The target was a glutaredoxin domain-containing protein from Bacillota, and the sequence used may represent only one domain of it.

Target sequence: MVTFYGSHICGGCREAKELFAQKGFSDFQFVEITESTDNLRAFLQLRDHREELRQAREAGMIGIPCFVREDGSITLEAADVLKEAGLGC

The binder was a nanobody (VHH) of 119 residues.

Starting sequence: EVQLVESGGGLVQPGGSLTLSCAASGSEDIFDFMAWYRQAPGKKRELVAGILEDGGTIYMDSVKGRFTISRDNAKNSVYLQMNSLRAEDTAVYYCAAWLVTESDDRMYWGQGTLVTVSS

Backbone model:
Amino acid sequence: MVTFYGSHICGGCREAKELFAQKGFSDFQFVEITESTDNLRAFLQLRDHREELRQAREAGMIGIPCFVREDGSITLEAADVLKEAGLGC
Amino acid sequence: EVQLVESGGGLVQPGGSLTLSCAASGSEDIFDFMAWYRQAPGKKRELVAGILEDGGTIYMDSVKGRFTISRDNAKNSVYLQMNSLRAEDTAVYYCAAWLVTESDDRMYWGQGTLVTVSS
């Protein structure tokens, strides 16, 4: 199960949800970082420290959507998640 | 253009208090999240406290019970009341704000204000 950090307001996050639904991928948990302090704290531990988010930090971006795999690795690309689930082709 | 301006830093004795203020300009929207980060010499910048638009707060463990974050949405401002200050709180304190929109998710930073806790 992939953890999907994002926001309801974010256009990229909505696009990722729509793409997952279109491709039949449902093995994820959406974590809304702007509605819960627990969710925000969890995301900030990644955003402020992880190498995969360094470019986002340097560009002045929050870094959402952010996808965390079961092994703890991170991608910011919904397409990577779909490819790994066998749904990209 | 969004600008964040911090104030209230200075030299204070251990056990003392300071209030940091940060005013944002150049945005018509209320920020989704406002925060204070700090960076001590030789250390990475770390979150101190944050506050969501609805008033929900986050504190790092070492400042809970000593620091209080608050915001005034009408003024687009965030404040940090720091009590019972310790030498370990010495750092440059940065105001940060997040704005999430349909097409953009930006984080804005102030230039920082120095807090020195020393006897």
């Amino acid at each position: 199960m992939v953890t999907f950090y994002g926001s309801h307001i974010c256009g990229g996050c909505r696009e990722a949800k729509e793409l997952f639904a279109q491709k039949g991928f449902s093995d994820f948990q959406f974590v809304e970082i702007t509605e819960s302090t627990d969710n925000l704290r969890a995301f900030l531990q990644l955003r402020d420290h992880r190498e995969e988010l360094r470019q986002a930090r340097e560009a002045g971006m929050i870094g959402i959507p952010c996808f965390v795999r079961e092994d703890g690795s991170i991608t910011l690309e919904a397409a990577d998640v779909l490819k790994e689930a066998g749904l990209g082709c | 253009e969004v600008q964040l301006v911090e104030s209230g830093g200075g030299l204070v004795q251990p056990g003392g208090s300071l209030t940091l203020s940060c005013a944002a300009s150049g945005s018509e929207d209320i920020f989704d999240f406002m925060a204070w980060y700090r960076q001590a010499p030789g250390k990475k910048r770390e979150l101190v406290a944050g506050i969501l638009e609805d008033g929900g707060t986050i504190y790092m463990d070492s400042v809970k019970g000593r620091f209080t974050i608050s915001r005034d949405n009408a003024k687009n401002s965030v404040y940090l009341q720091m009590n019972s200050l310790r030498a370990e709180d010495t750092a440059v304190y940065y105001c940060a704000a997040w704005l999430v929109t349909e097409s953009d998710d930006r984080m804005y930073w102030g230039q920082g204000t120095l807090v020195t806790v020393s006897s």

The site on the target combined helices and loops. One helical stretch presented T37, L40, R41, F43, L44 and D48, with I33 and T34 in the loop before it. The site also took in residues from S7 to R14 and from A59 to I64. Both chains are numbered sequentially, so binder positions follow no antibody numbering scheme.

All structures and changes in binding described here were computed, and none was measured. Each design was made from, and compared with, the best one so far, called the baseline.

## Design 1: E102S

Binder E102, in CDR3, formed a salt bridge with target R14 and a backbone-to-backbone hydrogen bond with target G11. With serine in its place, predicted binding was essentially unaffected, and the baseline stood. The salt bridge disappeared while the backbone bond survived, suggesting that the charge pair contributed little on balance.

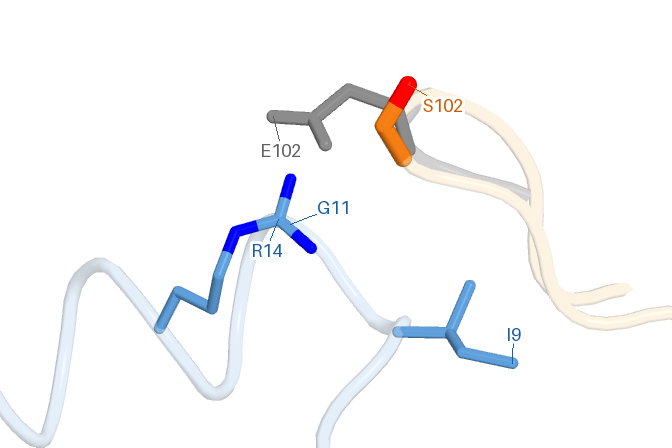
E102S beside target I9, G11 and R14, with the old side chain gray, the new one orange and the target's residues blue. Throughout, dashed lines are the polar contacts of just the one model drawn; the text follows the consensus of the predictions, so the two can differ.

## Design 2: E102L

The same glutamate, the partner of target R14, became leucine. The computed verdict was that the edit was inconsequential, and it was not kept. Leucine retained the backbone bond to target G11 and lay against R14, whose hydrocarbon stem can accommodate a nonpolar neighbor. That contact was apparently worth about as much as the salt bridge.

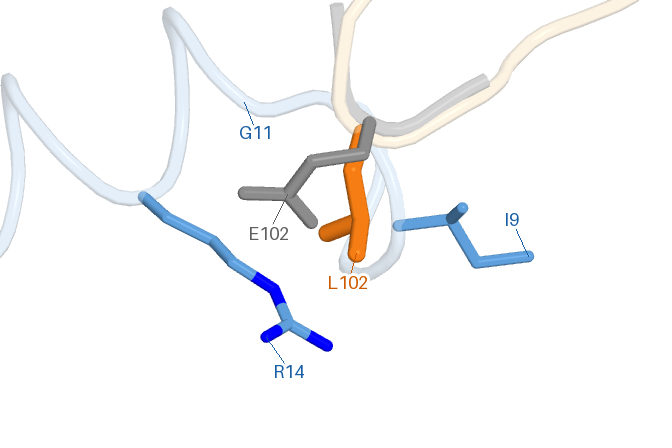
E102L with target I9, G11 and R14.

## Design 3: D105L

Binder D105, in CDR3, rested against target I62 and I64 and shared a backbone hydrogen bond with I62. D105L was expected to weaken binding and was set aside. The variant could not be placed reliably on the target, so its contacts offered no explanation. Leucine would seem to suit neighboring isoleucines, but the aspartate may have helped shape the loop.

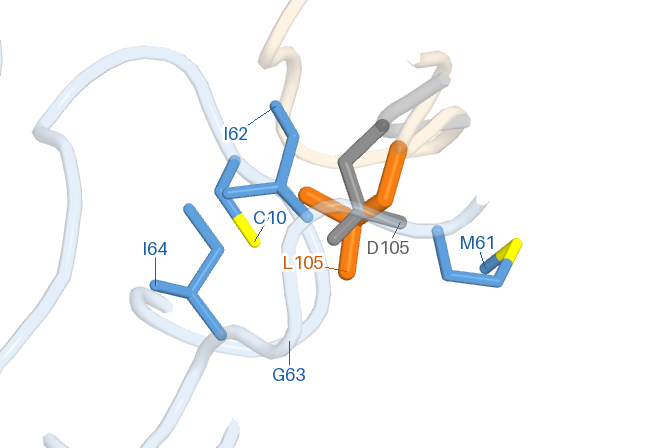
D105L, laid onto the earlier design's pose, with target C10, M61, I62, G63 and I64.

## Design 4: L99F

Binder L99, in CDR3, only grazed target I62. According to the structural model, L99F left binding about the same, and the baseline remained. The phenylalanine touched I62 just as lightly, so its extra bulk probably found no target surface to cover.

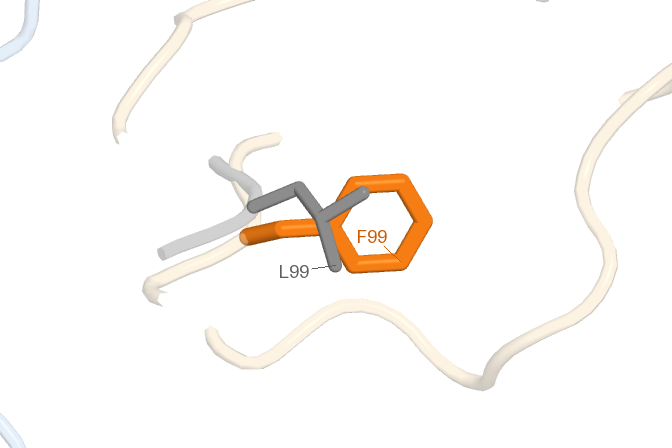
L99F, with no target residue close enough to be drawn.

## Design 5: T101E

Binder T101, in CDR3, made glancing contact with target I9, C10 and G11. Predicted binding after T101E was on par with that of the baseline, and the edit was dropped. Glutamate brushed the same residues, and its charge appeared to find no partner.

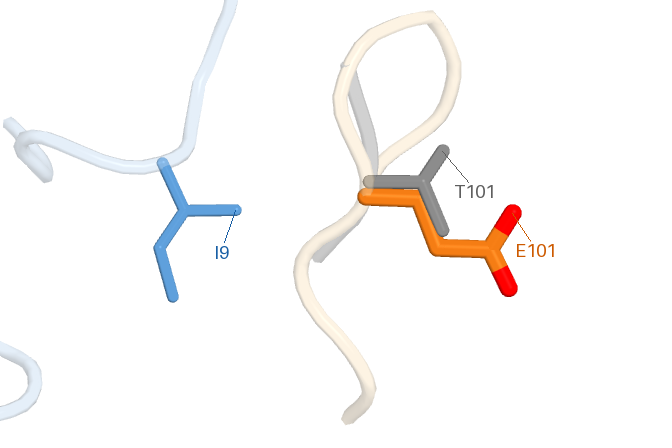
T101E beside target I9.

## Design 6: W98L

Binder W98, in CDR3, spread across a hydrophobic patch formed by target I33, L40, F43, L44 and I62. When it became leucine, modelled binding was largely unaffected, and tryptophan stayed in the baseline. Leucine reached only I62, while binder D32 gained contact with target T34. That gain may have offered some compensation, but the contacts did not fully explain the tolerance.

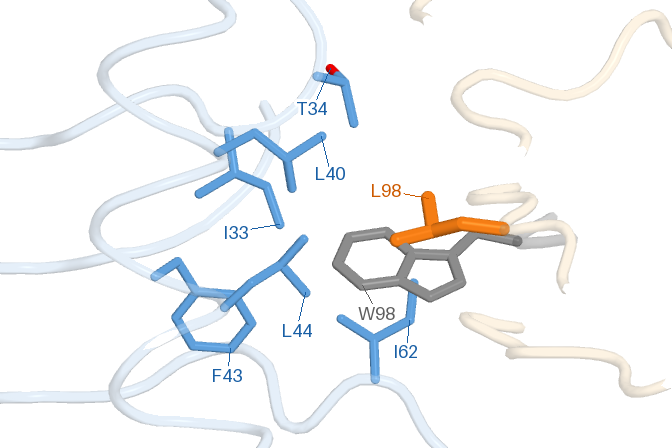
W98L among target I33, T34, L40, F43, L44 and I62.

## Design 7: G56L

Binder G56, in CDR2, lay just within reach of target T37. The G56L variant was computed to be detrimental to binding and was discarded. No dependable bound arrangement emerged. Glycine permits backbone angles and tight spaces that leucine tolerates poorly, and either could have mattered here.

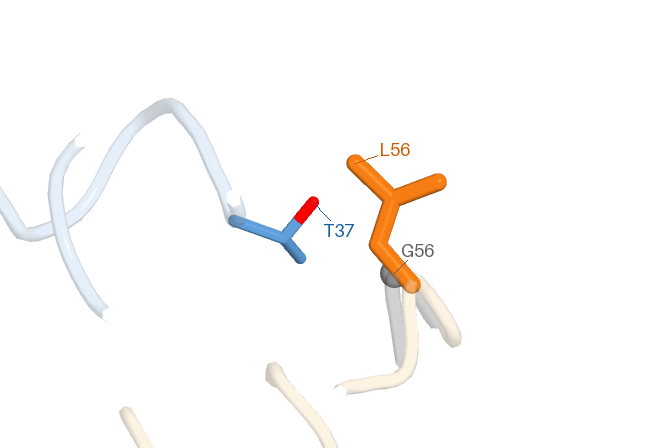
G56L beside target T37.

## Design 8: E102R

E102R reversed the charge of the binder residue paired with target R14. The edit was expected to leave binding as it was, and it was not adopted. The backbone bond to target G11 persisted, although the arginine put a like charge near R14 and binder R106 lost its hydrogen bond to target A59. Charge at this position seemed to matter little, perhaps because water screened it.

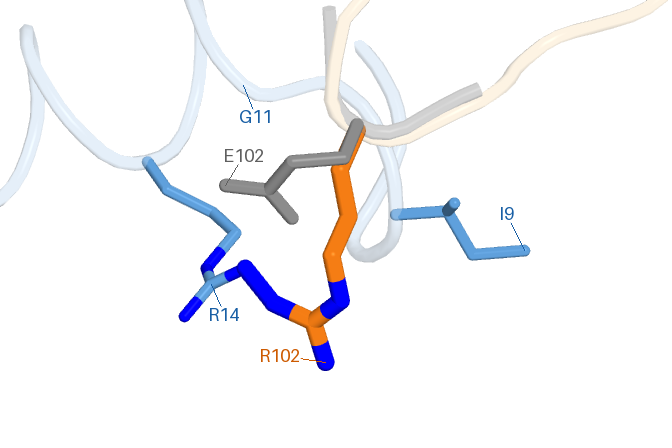
E102R with target I9, G11 and R14.

## Design 9: M107I

Binder M107, in CDR3, met the target through a backbone-to-backbone hydrogen bond with G60. According to the structural model, M107I increased binding, and this design became the baseline. Isoleucine preserved the bond and added packing against target M61 and I62. Branched close to the backbone and less flexible than methionine, it probably held nonpolar surface where this target loop could meet it.

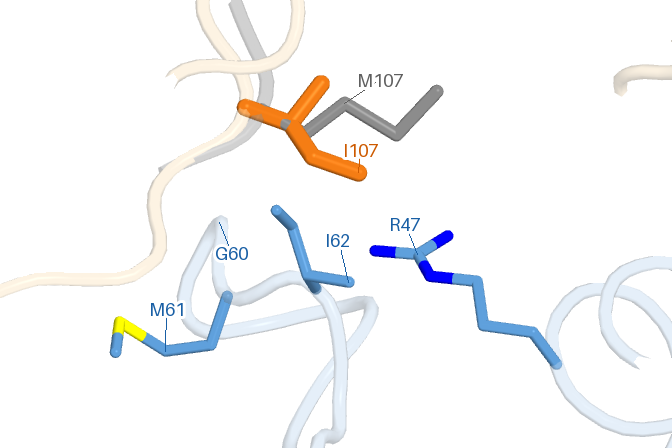
M107I with target R47, G60, M61 and I62.

## Design 10: T101S

On the baseline now carrying M107I, T101S removed a methyl group from the binder residue that skirted target I9, C10 and G11. Predicted binding was level with the baseline, which kept its threonine. Serine made the same marginal contacts, and binder L52 lost a contact with target S36. Neither the methyl group nor that contact appeared important.

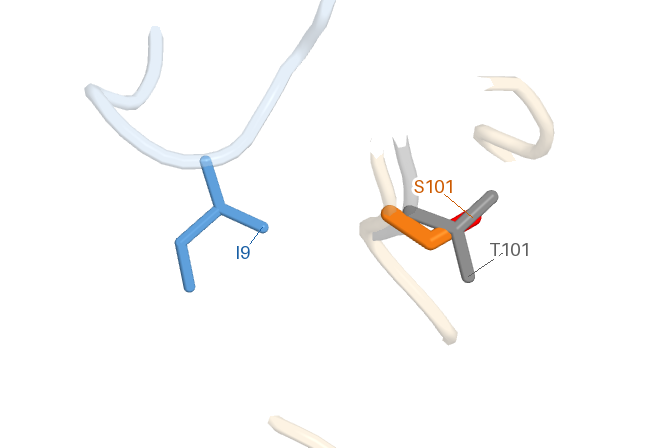
T101S beside target I9.

## Design 11: W98M

Methionine replaced the binder tryptophan that covered target I33, L40, F43, L44 and I62. Computed binding was little affected, and the edit was not carried forward. Methionine retained only the contact with I62. Binder Y59 regained a backbone hydrogen bond to target R41 seen in the starting design, while binder L52 and I107 lost touch with target T34 and M61, respectively. As with leucine, the result suggested that the broad aromatic ring was replaceable.

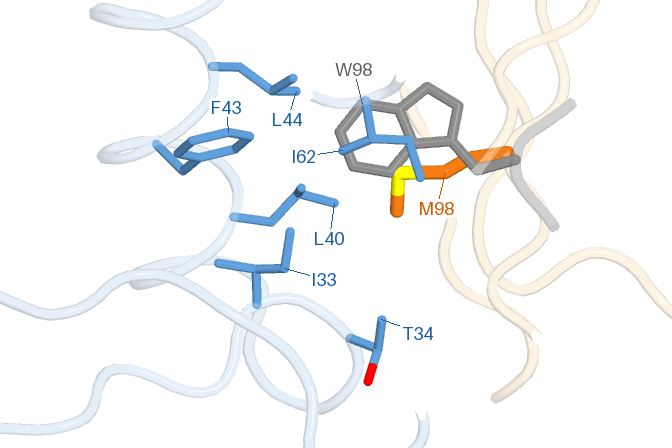
W98M among target I33, T34, L40, F43, L44 and I62.

## Design 12: E102S with I107 present

E102S was tried again, this time alongside binder I107, where the glutamate still engaged target G11 and R14. The predicted effect was inconsequential, and the baseline held. Serine again gave up the salt bridge and kept the bond to G11, consistent with an interaction that rested mainly on the backbone.

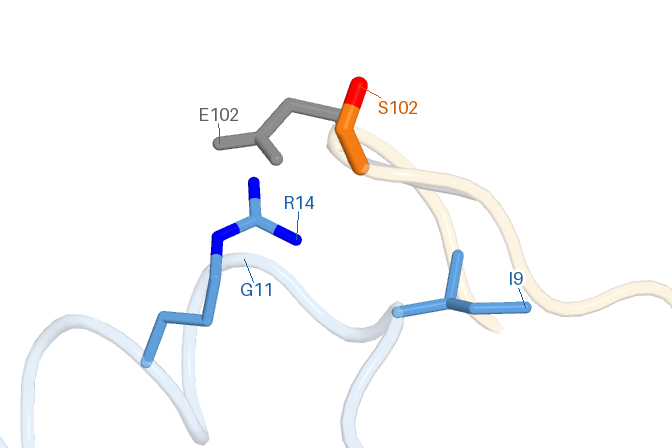
E102S in the I107 background, with target I9, G11 and R14.

## Design 13: L52V

In the baseline, binder L52 of CDR2 nestled against target T34, S36, T37 and L40. L52V was expected to weaken binding and was rejected. Valine touched only T37, and binder W98 lost its contact with target I33. Although still hydrophobic, valine is one carbon shorter and probably could not span this junction of loop and helix.

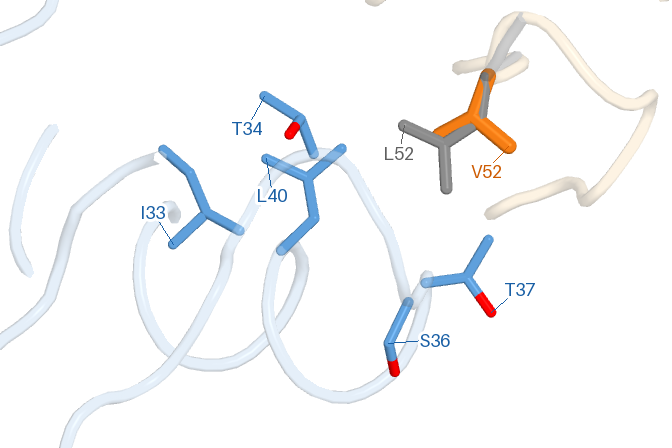
L52V with target I33, T34, S36, T37 and L40.

## Design 14: F33T

Binder F33, in CDR1, lay against L40 and L44 on the target helix. According to the model, F33T greatly decreased binding, and phenylalanine was retained. The variant's position on the target was too uncertain for contacts to be assigned. A small, polar threonine would presumably cover those leucines poorly, removing a hydrophobic anchor.

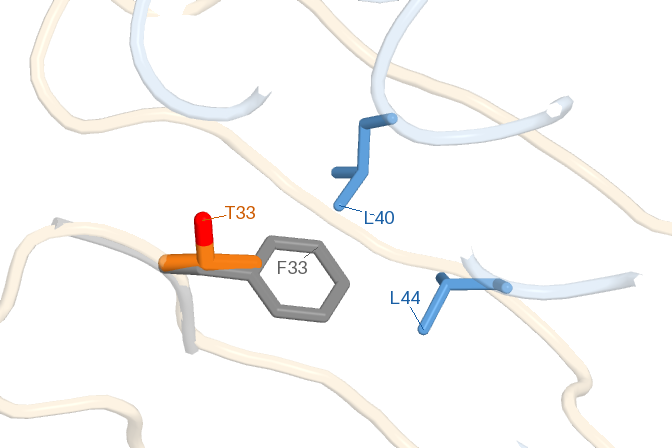
F33T with target L40 and L44.

## Design 15: V100I

Binder V100, in CDR3, sat against target I9 and C10. Predicted binding after V100I was far better than that of the baseline, and the edit joined M107I in a new baseline. Isoleucine kept the earlier contacts and also reached target S7 and I62. Its extra carbon likely filled a gap between two target loops while preserving valine's branching next to the backbone.

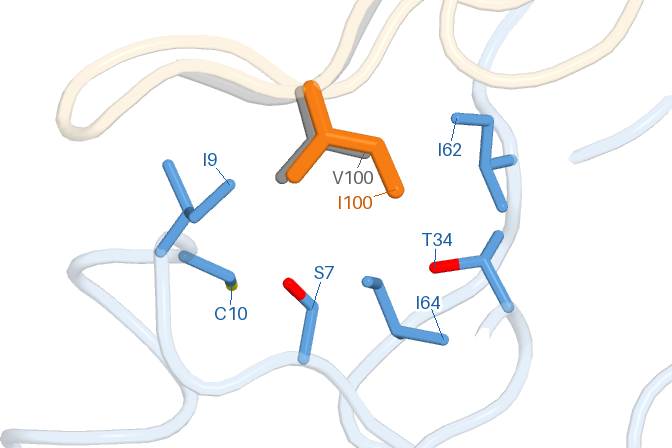
V100I among target S7, I9, C10, T34, I62 and I64.

## Design 16: T57S

Binder T57, in CDR2, lightly touched target T37 and R41. With T57S, modelled binding was essentially unaffected, so the baseline stayed. Serine still grazed T37 but no longer R41, which suggested a peripheral position with little to lose.

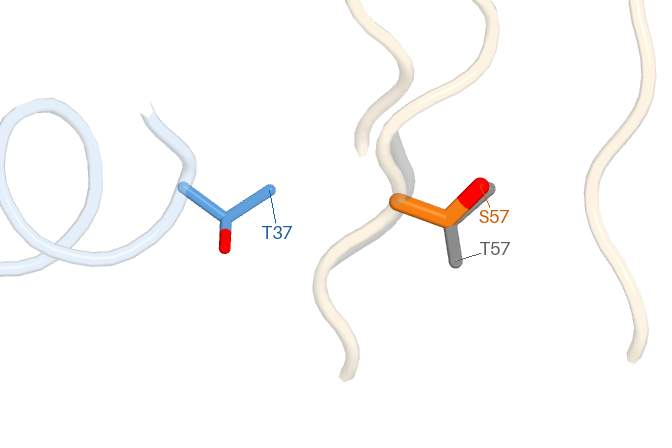
T57S beside target T37.

## Design 17: R106Y

Binder R106, in CDR3, formed a hydrogen bond to the backbone of target A59. The computed verdict on R106Y was detrimental, and arginine was kept. Tyrosine lost the bond and leaned on target M61 instead. Because that bond had also vanished with E102R at no evident cost, its loss alone was an unlikely explanation, and arginine's charge or flexibility may have mattered too.

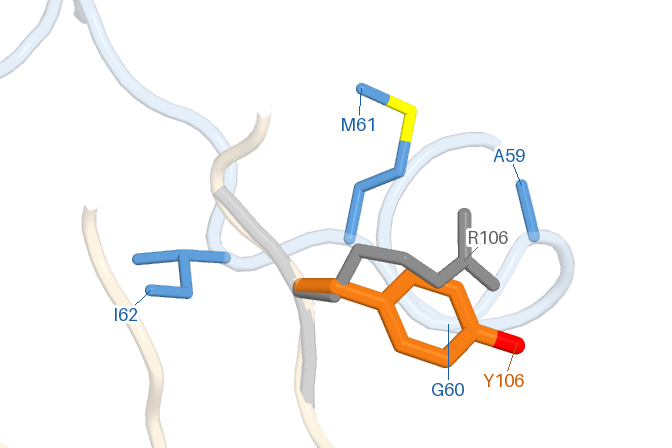
R106Y with target A59, G60, M61 and I62.

## The resulting binder

The best design overall was design 15, which carried V100I and M107I. It was predicted to bind far better than the starting nanobody, with moderate confidence in the modelled interface.

Final sequence: EVQLVESGGGLVQPGGSLTLSCAASGSEDIFDFMAWYRQAPGKKRELVAGILEDGGTIYMDSVKGRFTISRDNAKNSVYLQMNSLRAEDTAVYYCAAWLITESDDRIYWGQGTLVTVSS

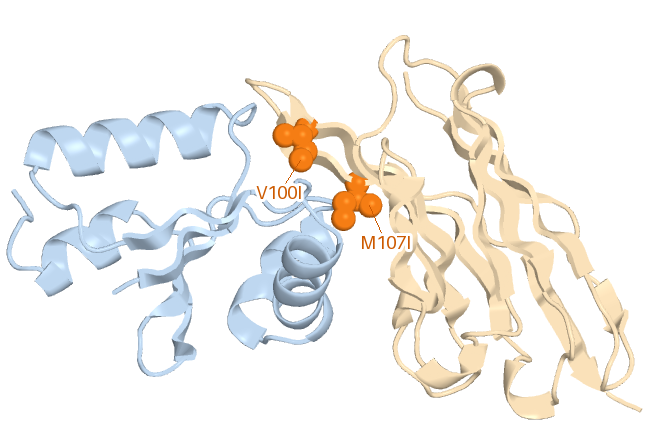
The whole final complex, with the target pale blue, the binder pale orange and the side chains changed by V100I and M107I as orange spheres.

For this target, the predictions favored closely fitted hydrophobic side chains. Isoleucine at binder position 100 bridged from target S7, I9 and C10 to I62. Isoleucine at 107 also met I62, although its contact with target M61 was absent from the final model. Against the target helix, the predictions favored keeping the aromatic ring of binder F33 and the full reach of binder L52. Binder Y37 and I58 also touched this stretch, but were never varied.

Backbone hydrogen bonds joined binder positions 102, 105 and 107 to target G11, I62 and G60, respectively. Position 102 accepted polar, nonpolar and oppositely charged side chains, and position 98 accepted leucine or methionine despite tryptophan's extensive contacts. Edits at the marginal binder positions 57, 99 and 101 made little predicted difference.

The edits to avoid were those that shrank binder F33 or L52, put leucine in place of binder G56 or D105, or exchanged binder R106 for tyrosine. Added hydrophobicity alone was not enough: the predictions favored it where a modest change of shape extended the packing and left the backbone bonds intact.